# Designing a minibinder against Arabidopsis PAP11

Target sequence: CSIFANPAQRAKRKLLELISEEDRGLRTQKDPKKRDEIVNAIESMTVIGRSSITTDDSLSATWRLLWTTEKEQLFIIEKAGLFGTTAGDVLQVIDVNKRILNNVITFPPDGVFFVRSDIDIASPQRVNFRFNSAVLRGKNWELPLPPFGKGWFENVYMDGEIRVAKDIRGDYLIVDRAPYNWTESFV

Starting binder sequence: SPETYLEQAKELLREAKELARQAVEEDRAGNYQEALLLYFQAIWKLYRALFELELALEQETDPSRREQLERLIKELEDKIREYLERARQLEEKLS

A model of the two together, with the target as the first chain:
């Protein structure tokens, strides 16, 4: 019952409340005070998640974007209207055993932009990644794009519902587990 | 710096214009699938240029320079819409 929620549950609830009206981060970009509040709440989750293993098989999932500070991703989401659509779900599709990560932005009904990456587990909480290809796909066409880059992210908190991460560039990511699986062979 | 982002955007714009020119040539030759892909490559370059301009605008503090960047951003958005409309027309020809 909620009256007996432990400190971790209270911290998680506060974080989710803080990000709930932020349009996945688009509103936060214009509000440094709100950004600081969210980052402080992330630090609380980092303390709670300290010493946990966040790179085991439970990391394998289709994760949906709830909030981020990453500027390029937010730019793509914000500018979907130029293409006559809106950005749908934004995903990270991870399979630890196959060592893959796909970053996905959906543009209903048929559009998708995705980036394929190879990953390796660097520590109990850190994942290294290397971009290997990118694709922009419409209903009856596909355009390969030349991606380049590598980096890492650390899952500072993960449970059966959400994951909180920070990356090499100092950006933050908060995601939840999608109730579906996404694959690049199915639109 | 704003100047660095602006120079990167100008190079991307130059590349996009060349891709669009090639797309027109392929369209005139009846190579509609190739023309379509060239237009999307051009649109992608314009999209990247737009991102660089947004970064420039974020760092620029001079009101006159900010106004100039805002005008260029609008011009690029208009060009993206133009190329996308042509791409949609080509999709119809291929369907």
């Amino acid at each position: 019952c909620s009256i007996f929620a432990n400190p971790a549950q209270r911290a998680k609830r506060k974080l989710l409340e803080l990000i709930s009206e932020e349009d996945r981060g688009l509103r936060t970009q214009k509000d440094p005070k709100k950004r600081d509040e969210i980052v402080n709440a992330i630090e609380s989750m980092t303390v709670i998640g300290r010493s946990s293993i966040t790179t085991d098989d439970s990391l394998s999932a289709t994760w949906r974007l709830l909030w981020t500070t990453e500027k390029e991703q937010l730019f793509i989401i914000e500018k979907a209207g130029l293409f006559g659509t809106t950005a749908g779900d934004v995903l990270q599709v991870i399979d630890v055993n196959k060592r893959i990560l796909n970053n996905v932005i959906t543009f209903p009904p048929d559009g998708v932009f995705f980036v394929r990456s190879d990953i390796d587990i660097a520590s109990p909480q850190r994942v290294n990644f290397r971009f290997n290809s990118a694709v922009l796909r419409g209903k009856n066409w596909e355009l390969p794009l030349p991606p380049f880059g590598k980096g890492w992210f650390e899952n500072v908190y993960m449970d059966g519902e959400i994951r909180v991460a920070k990356d090499i560039r100092g950006d933050y990511l908060i995601v939840d587990r999608a109730p579906y699986n996404w694959t690049e062979s199915f639109v | 710096s704003p100047e660095t982002y602006l120079e990167q955007a100008k190079e991307l714009l130059r590349e996009a214009k060349e891709l669009a020119r090639q797309a027109v040539e392929e369209d005139r030759a009846g190579n509609y699938q190739e023309a379509l892909l060239l237009y999307f490559q051009a649109i992608w370059k314009l999209y990247r240029a737009l991102f660089e301009l947004e970064l420039a605008l974020e760092q620029e503090t001079d009101p006159s320079r900010r106004e100039q960047l805002e005008r260029l951003i609008k011009e690029l958005e208009d060009k993206i819409r133009e190329y996308l409309e042509r791409a949609r027309q080509l999709e119809e020809k291929l369907s």

The target is probable plastid-lipid-associated protein 11, chloroplastic (PAP11), from Arabidopsis thaliana, and the binder has 95 residues. Every structure and binding outcome here is a computed prediction, and none has been measured.

The site has a helical part, where target Phe75, Ile76, Leu82 and Phe83 lie among charged residues, and a strand part that includes Phe113, Trp141, Leu143 and Leu145. The binder faces both with its second and third helices. Each step mutates the best design so far, called the parent sequence, and is judged against it.

## The helical patch around target Phe75

What does Y47W+L55Q do? In binder helix 2, Tyr47 lies against target Phe75, Ile76, Lys79 and Phe83 and hydrogen-bonds to the backbone of the first two, while binder Leu55 only grazes target Lys71.

Predicted binding is essentially unchanged, so the parent sequence stays. Trp47 keeps the hydrophobic neighbours but loses Lys79 and the hydrogen bonds, and Gln55 remains peripheral. The larger ring may make up for the lost bonds.

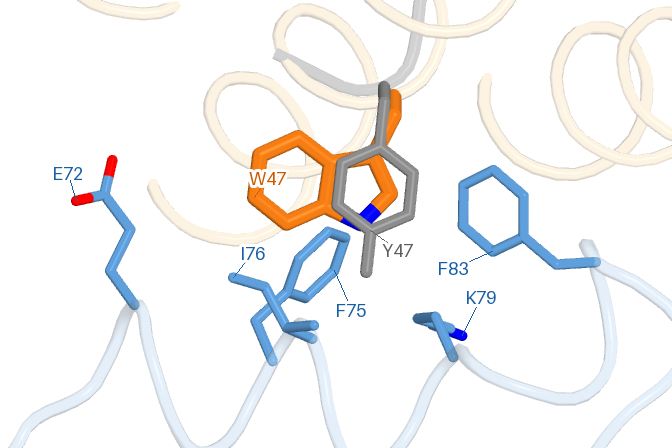
Y47W is shown with the old side chain in gray, the new one in orange, and target Glu72, Phe75, Ile76, Lys79 and Phe83 in blue. Only one of the repeated predictions is pictured each time, with dashes for its possible hydrogen bonds; the text follows the consensus of the predictions, so the two can differ.

How does Y47W fare alone, replacing the same tyrosine?

Again, predicted binding is about level, and the mutation is set aside. Trp47 touches all four of the tyrosine's neighbours without hydrogen-bonding to them, which suggests that those bonds are dispensable.

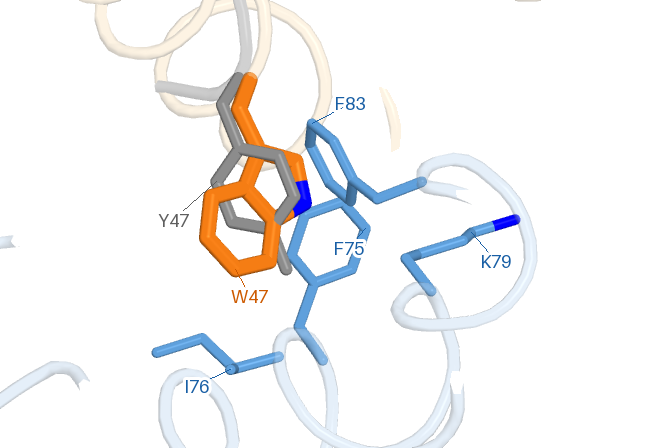
Y47W is shown beside target Phe75, Ile76, Lys79 and Phe83.

What follows from Y47F+R81W? It removes the hydrogen-bonding hydroxyl of Tyr47 and replaces Arg81, a helix 3 residue that just brushes target Leu82.

Predicted binding is improved, and both mutations enter the parent sequence. Phe47 keeps the same four neighbours, and Trp81 rests on Leu82. Phenylalanine may fill the patch without the cost of burying a polar group, though this step cannot divide the credit.

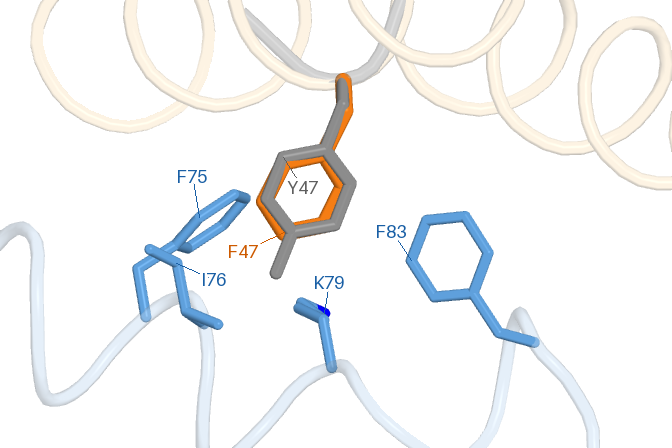
Y47F is shown among target Phe75, Ile76, Lys79 and Phe83.

## The strand edge and the helical patch

What is the effect of E77D+E91H, both in helix 3? In the parent sequence, Glu77 makes marginal contact with target Lys79, while Glu91 leans on target Trp141 and hydrogen-bonds to it.

Predicted binding is greatly reduced, and the pair is dropped. The binder docks differently, with Asp77 forming a salt bridge to target Lys71 and His91 meeting target Phe83. Losing the Trp141 bond may release the strand end, but either mutation could be responsible.

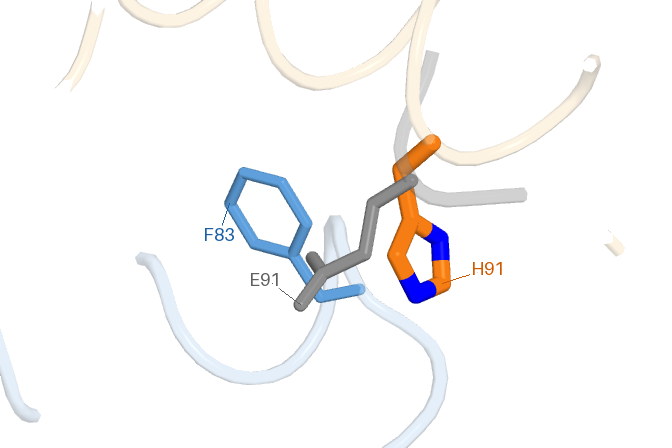
E91H is shown near target Phe83, with the old binder laid onto the new pose.

How does W81R+E91Y compare? It returns Trp81, which covers target Leu82, to arginine, and replaces the glutamate bonded to target Trp141 with tyrosine.

The pair slightly improves predicted binding and is carried forward. Arg81 still contacts Leu82, and Tyr91 touches and hydrogen-bonds to Asn140 in a target loop. Arginine's aliphatic stem may be enough for Leu82, although the source of the small gain is unclear.

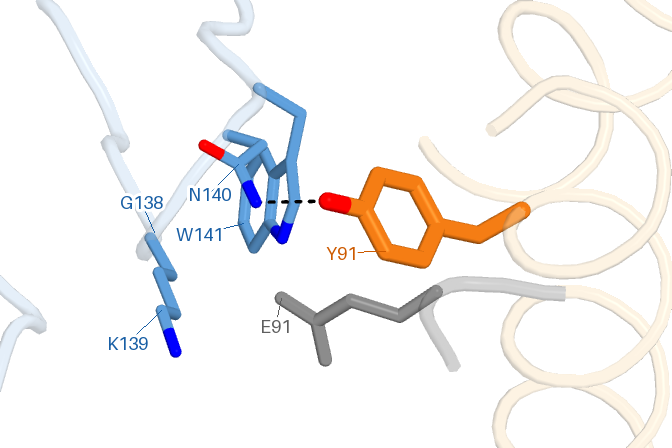
E91Y is shown beside target Gly138, Lys139, Asn140 and Trp141.

What happens with F47W, given that Phe47 sits among target Phe75, Ile76, Lys79 and Phe83?

Predicted binding is sharply reduced, so Phe47 stays. Trp47 loses Lys79, binder Ile43 leaves target Phe83, and binder Glu58 loses its salt bridge to target Lys71. Binder Phe40 also slides from target Trp141 to Pro144, Leu145 and Pro146. The bulkier ring seems to shift helix 2 in this background. Tryptophan may have matched tyrosine earlier because both suit the patch less well than phenylalanine.

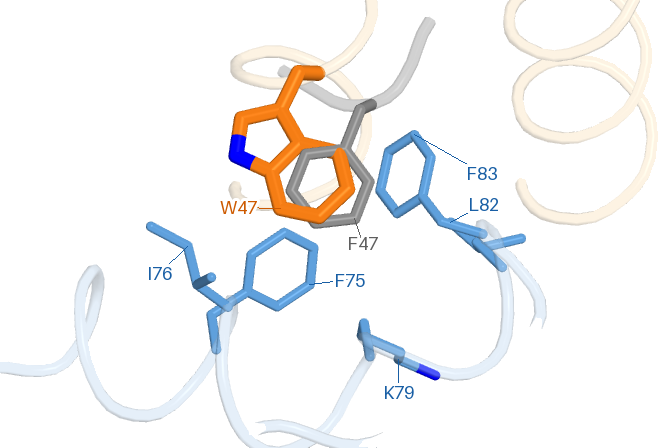
F47W is shown with target Phe75, Ile76, Lys79, Leu82 and Phe83.

What comes of Q33L+Y91E? Gln33, in helix 2, has no lasting contact with the target, and Tyr91 is bonded to target Asn140.

With predicted binding about unchanged, the parent sequence stands. Leu33 finds no partner, Glu91 regains its bond to target Trp141, and binder Arg88 bonds to the backbone of target Phe83. Position 91 apparently trades one polar contact for another of similar worth.

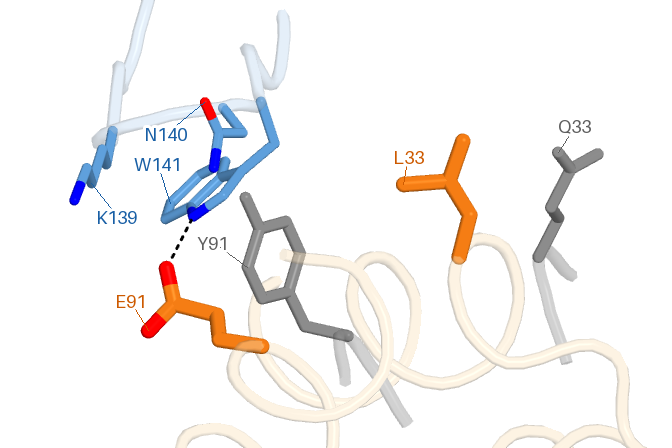
Q33L+Y91E is shown with target Lys139, Asn140 and Trp141.

Where does F47W+Y91T lead? It enlarges the ring on the helical patch and shortens the side chain that reaches target Asn140.

Predicted binding is reduced, and neither mutation is kept. Trp47 adds target Leu82 to its neighbours, but Thr91 makes no stable contact. Binder Phe40 and Ile43 again lose target Trp141 and Phe83, respectively, which suggests that tryptophan disturbs the rest of helix 2 despite its own extra contact.

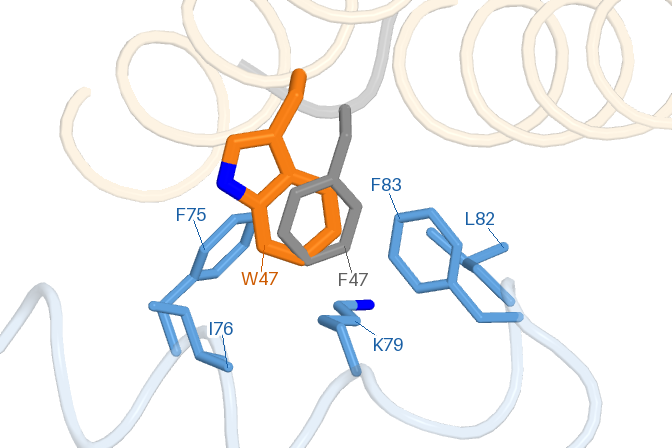
F47W is shown against target Phe75, Ile76, Lys79, Leu82 and Phe83.

What about Q33R+Y91E, which replaces the unengaged Gln33 and the tyrosine bonded to target Asn140?

Predicted binding is improved, giving a new parent sequence. Arg33 hydrogen-bonds to the backbone of Asn140. Glu91 bonds to target Trp141 and the backbone of Lys139, and through its own backbone to Asn140, while binder Leu37 regains contact with Trp141. This design differs from the Q33L+Y91E variant only at position 33, so arginine accounts for that advantage, probably by reaching a loop backbone to which leucine cannot donate a hydrogen bond.

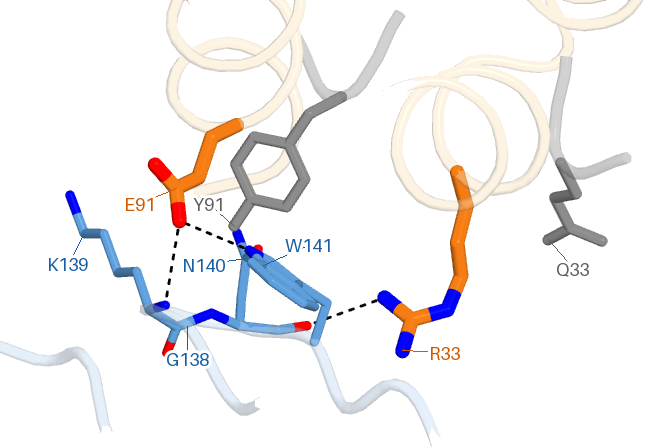
Q33R+Y91E is shown with target Gly138, Lys139, Asn140 and Trp141.

## Target Phe83 and the Asn140 loop

What does R33Q+L84F change? Arg33 holds the backbone of target Asn140, and Leu84, in helix 3, lies against target Phe83.

Predicted binding is much the same, so the pair is not adopted. Phe84 meets Phe83 as leucine did, Gln33 only skims target Trp141, and binder Glu91 loses its backbone bond to Asn140. Either the new ring offsets the weaker loop contacts, or both effects are small.

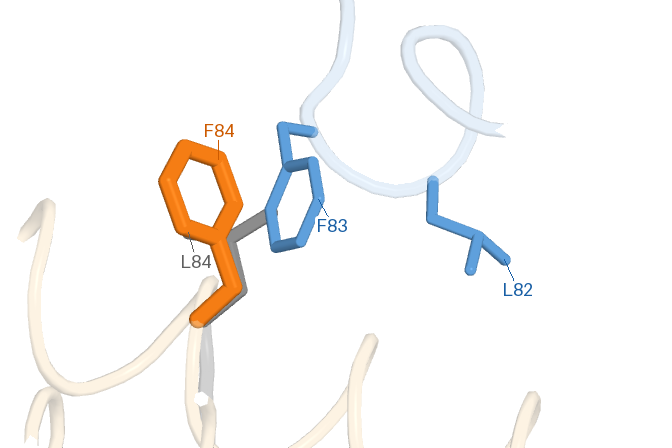
L84F is shown beside target Leu82 and Phe83.

And what of R33Q+R88W? It replaces the same loop-bonded arginine along with Arg88 of helix 3, which now scarcely reaches target Phe83.

Predicted binding is effectively unchanged, and the parent sequence is retained. Trp88 settles against Phe83, Gln33 has no steady partner, and Glu91 again loses its backbone bond. The repeated loss suggests that Arg33 helps position the loop, while the added aromatic contact may compensate for its absence.

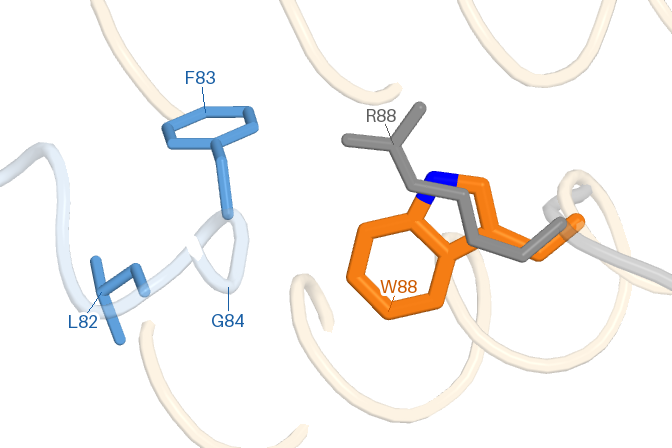
R88W is shown near target Leu82, Phe83 and Gly84.

## Along helix 2, from target Ile76 to the strands

What does R48W do? Arg48 follows Phe47 in helix 2 and makes no persistent contact with the target.

This single mutation improves predicted binding and joins the parent sequence. Trp48 lies across target Glu72 and Ile76, probably extending the buried surface of the helical patch. The gain comes even though binder Glu91 loses target Lys139 and binder Glu54 approaches the like-charged target Glu78.

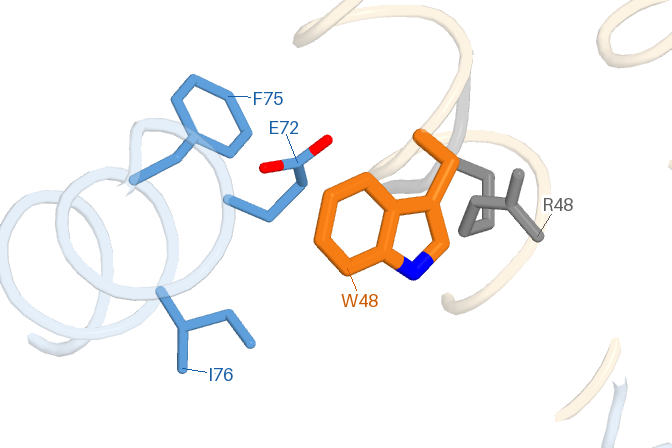
R48W is shown with target Glu72, Phe75 and Ile76.

How does R33Q+L37Y+W48R fare? In the parent sequence, Arg33 bonds to target Asn140, Leu37 touches target Trp141, and Trp48 covers target Glu72 and Ile76.

Predicted binding is reduced, and the set is discarded. Gln33 and Arg48 lack steady contacts, and Tyr37 turns to target Leu143 and Pro144. Binder Leu36 and Gln41 lose Trp141 and Leu143, respectively. Undoing two helpful mutations could explain the decline, so the tyrosine's own effect is unknown.

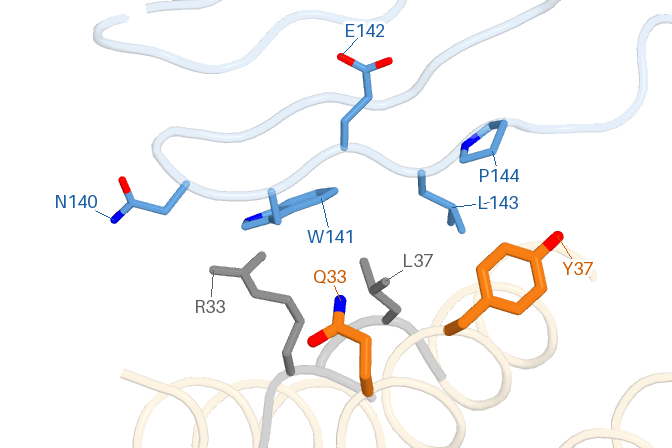
R33Q+L37Y is shown with target Asn140, Trp141, Glu142, Leu143 and Pro144.

What results from R33Q+W48R+A87L? It replaces the same two contacting residues and enlarges Ala87, a helix 3 residue with no regular target partner.

Predicted binding is strongly reduced, leaving the parent sequence in place. None of the new side chains holds a target contact. Binder Leu36 and Leu37 both leave target Trp141, and Phe40 replaces Gln41 against target Leu143. Beyond the cost of the reversions, Leu87 may crowd the binder's own helices, but the contacts do not establish this.

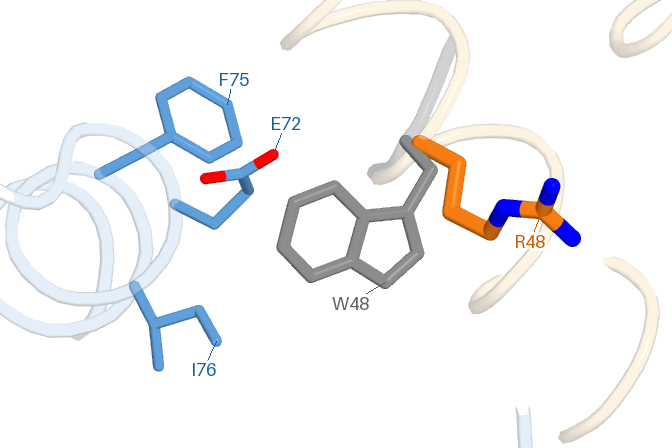
W48R is shown beside target Glu72, Phe75 and Ile76.

## The whole interface

The best design carries Q33R+Y47F+R48W. Its predicted binding is greatly improved over the start, and its interface is modelled with confidence.

Final binder sequence: SPETYLEQAKELLREAKELARQAVEEDRAGNYREALLLYFQAIWKLFWALFELELALEQETDPSRREQLERLIKELEDKIREYLERARQLEEKLS

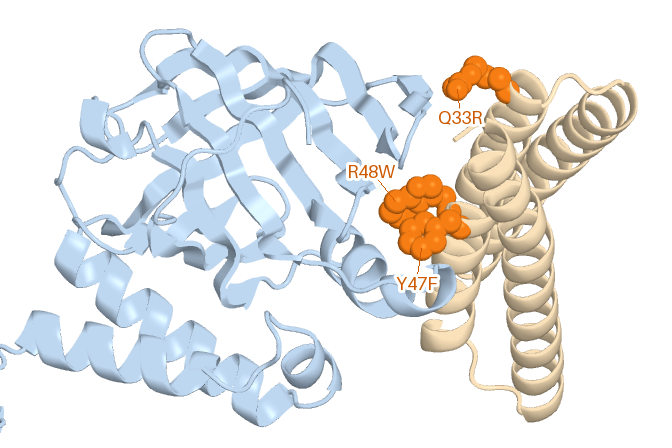
The final complex is shown with the target in pale blue, the binder in pale orange, and the side chains of Q33R+Y47F+R48W as orange spheres.

On the target's helical patch, the predictions favor aromatic side chains of suitable size: phenylalanine at binder position 47 and tryptophan at 48. Binder Ile43, Leu50, Phe51, Ile80 and Leu84 complete the hydrophobic surface, while Glu54, Glu58 and Glu77 pair with target Lys71 or Lys79, though none of these is tested alone.

At the strand edge, they favor Arg33 with Glu91, which together hydrogen-bond to target Asn140 and Trp141. Binder Leu36, Leu37 and Phe40 surround Trp141, and binder Trp44 covers target Phe113 and Leu145.

The predictions argue against tryptophan in place of Phe47, against E77D+E91H, and against combinations that give up Arg33 and Trp48 and loosen the contacts around Trp141. Aromatic residues at binder position 84 or 88 bring no net predicted gain when Arg33 is lost with them.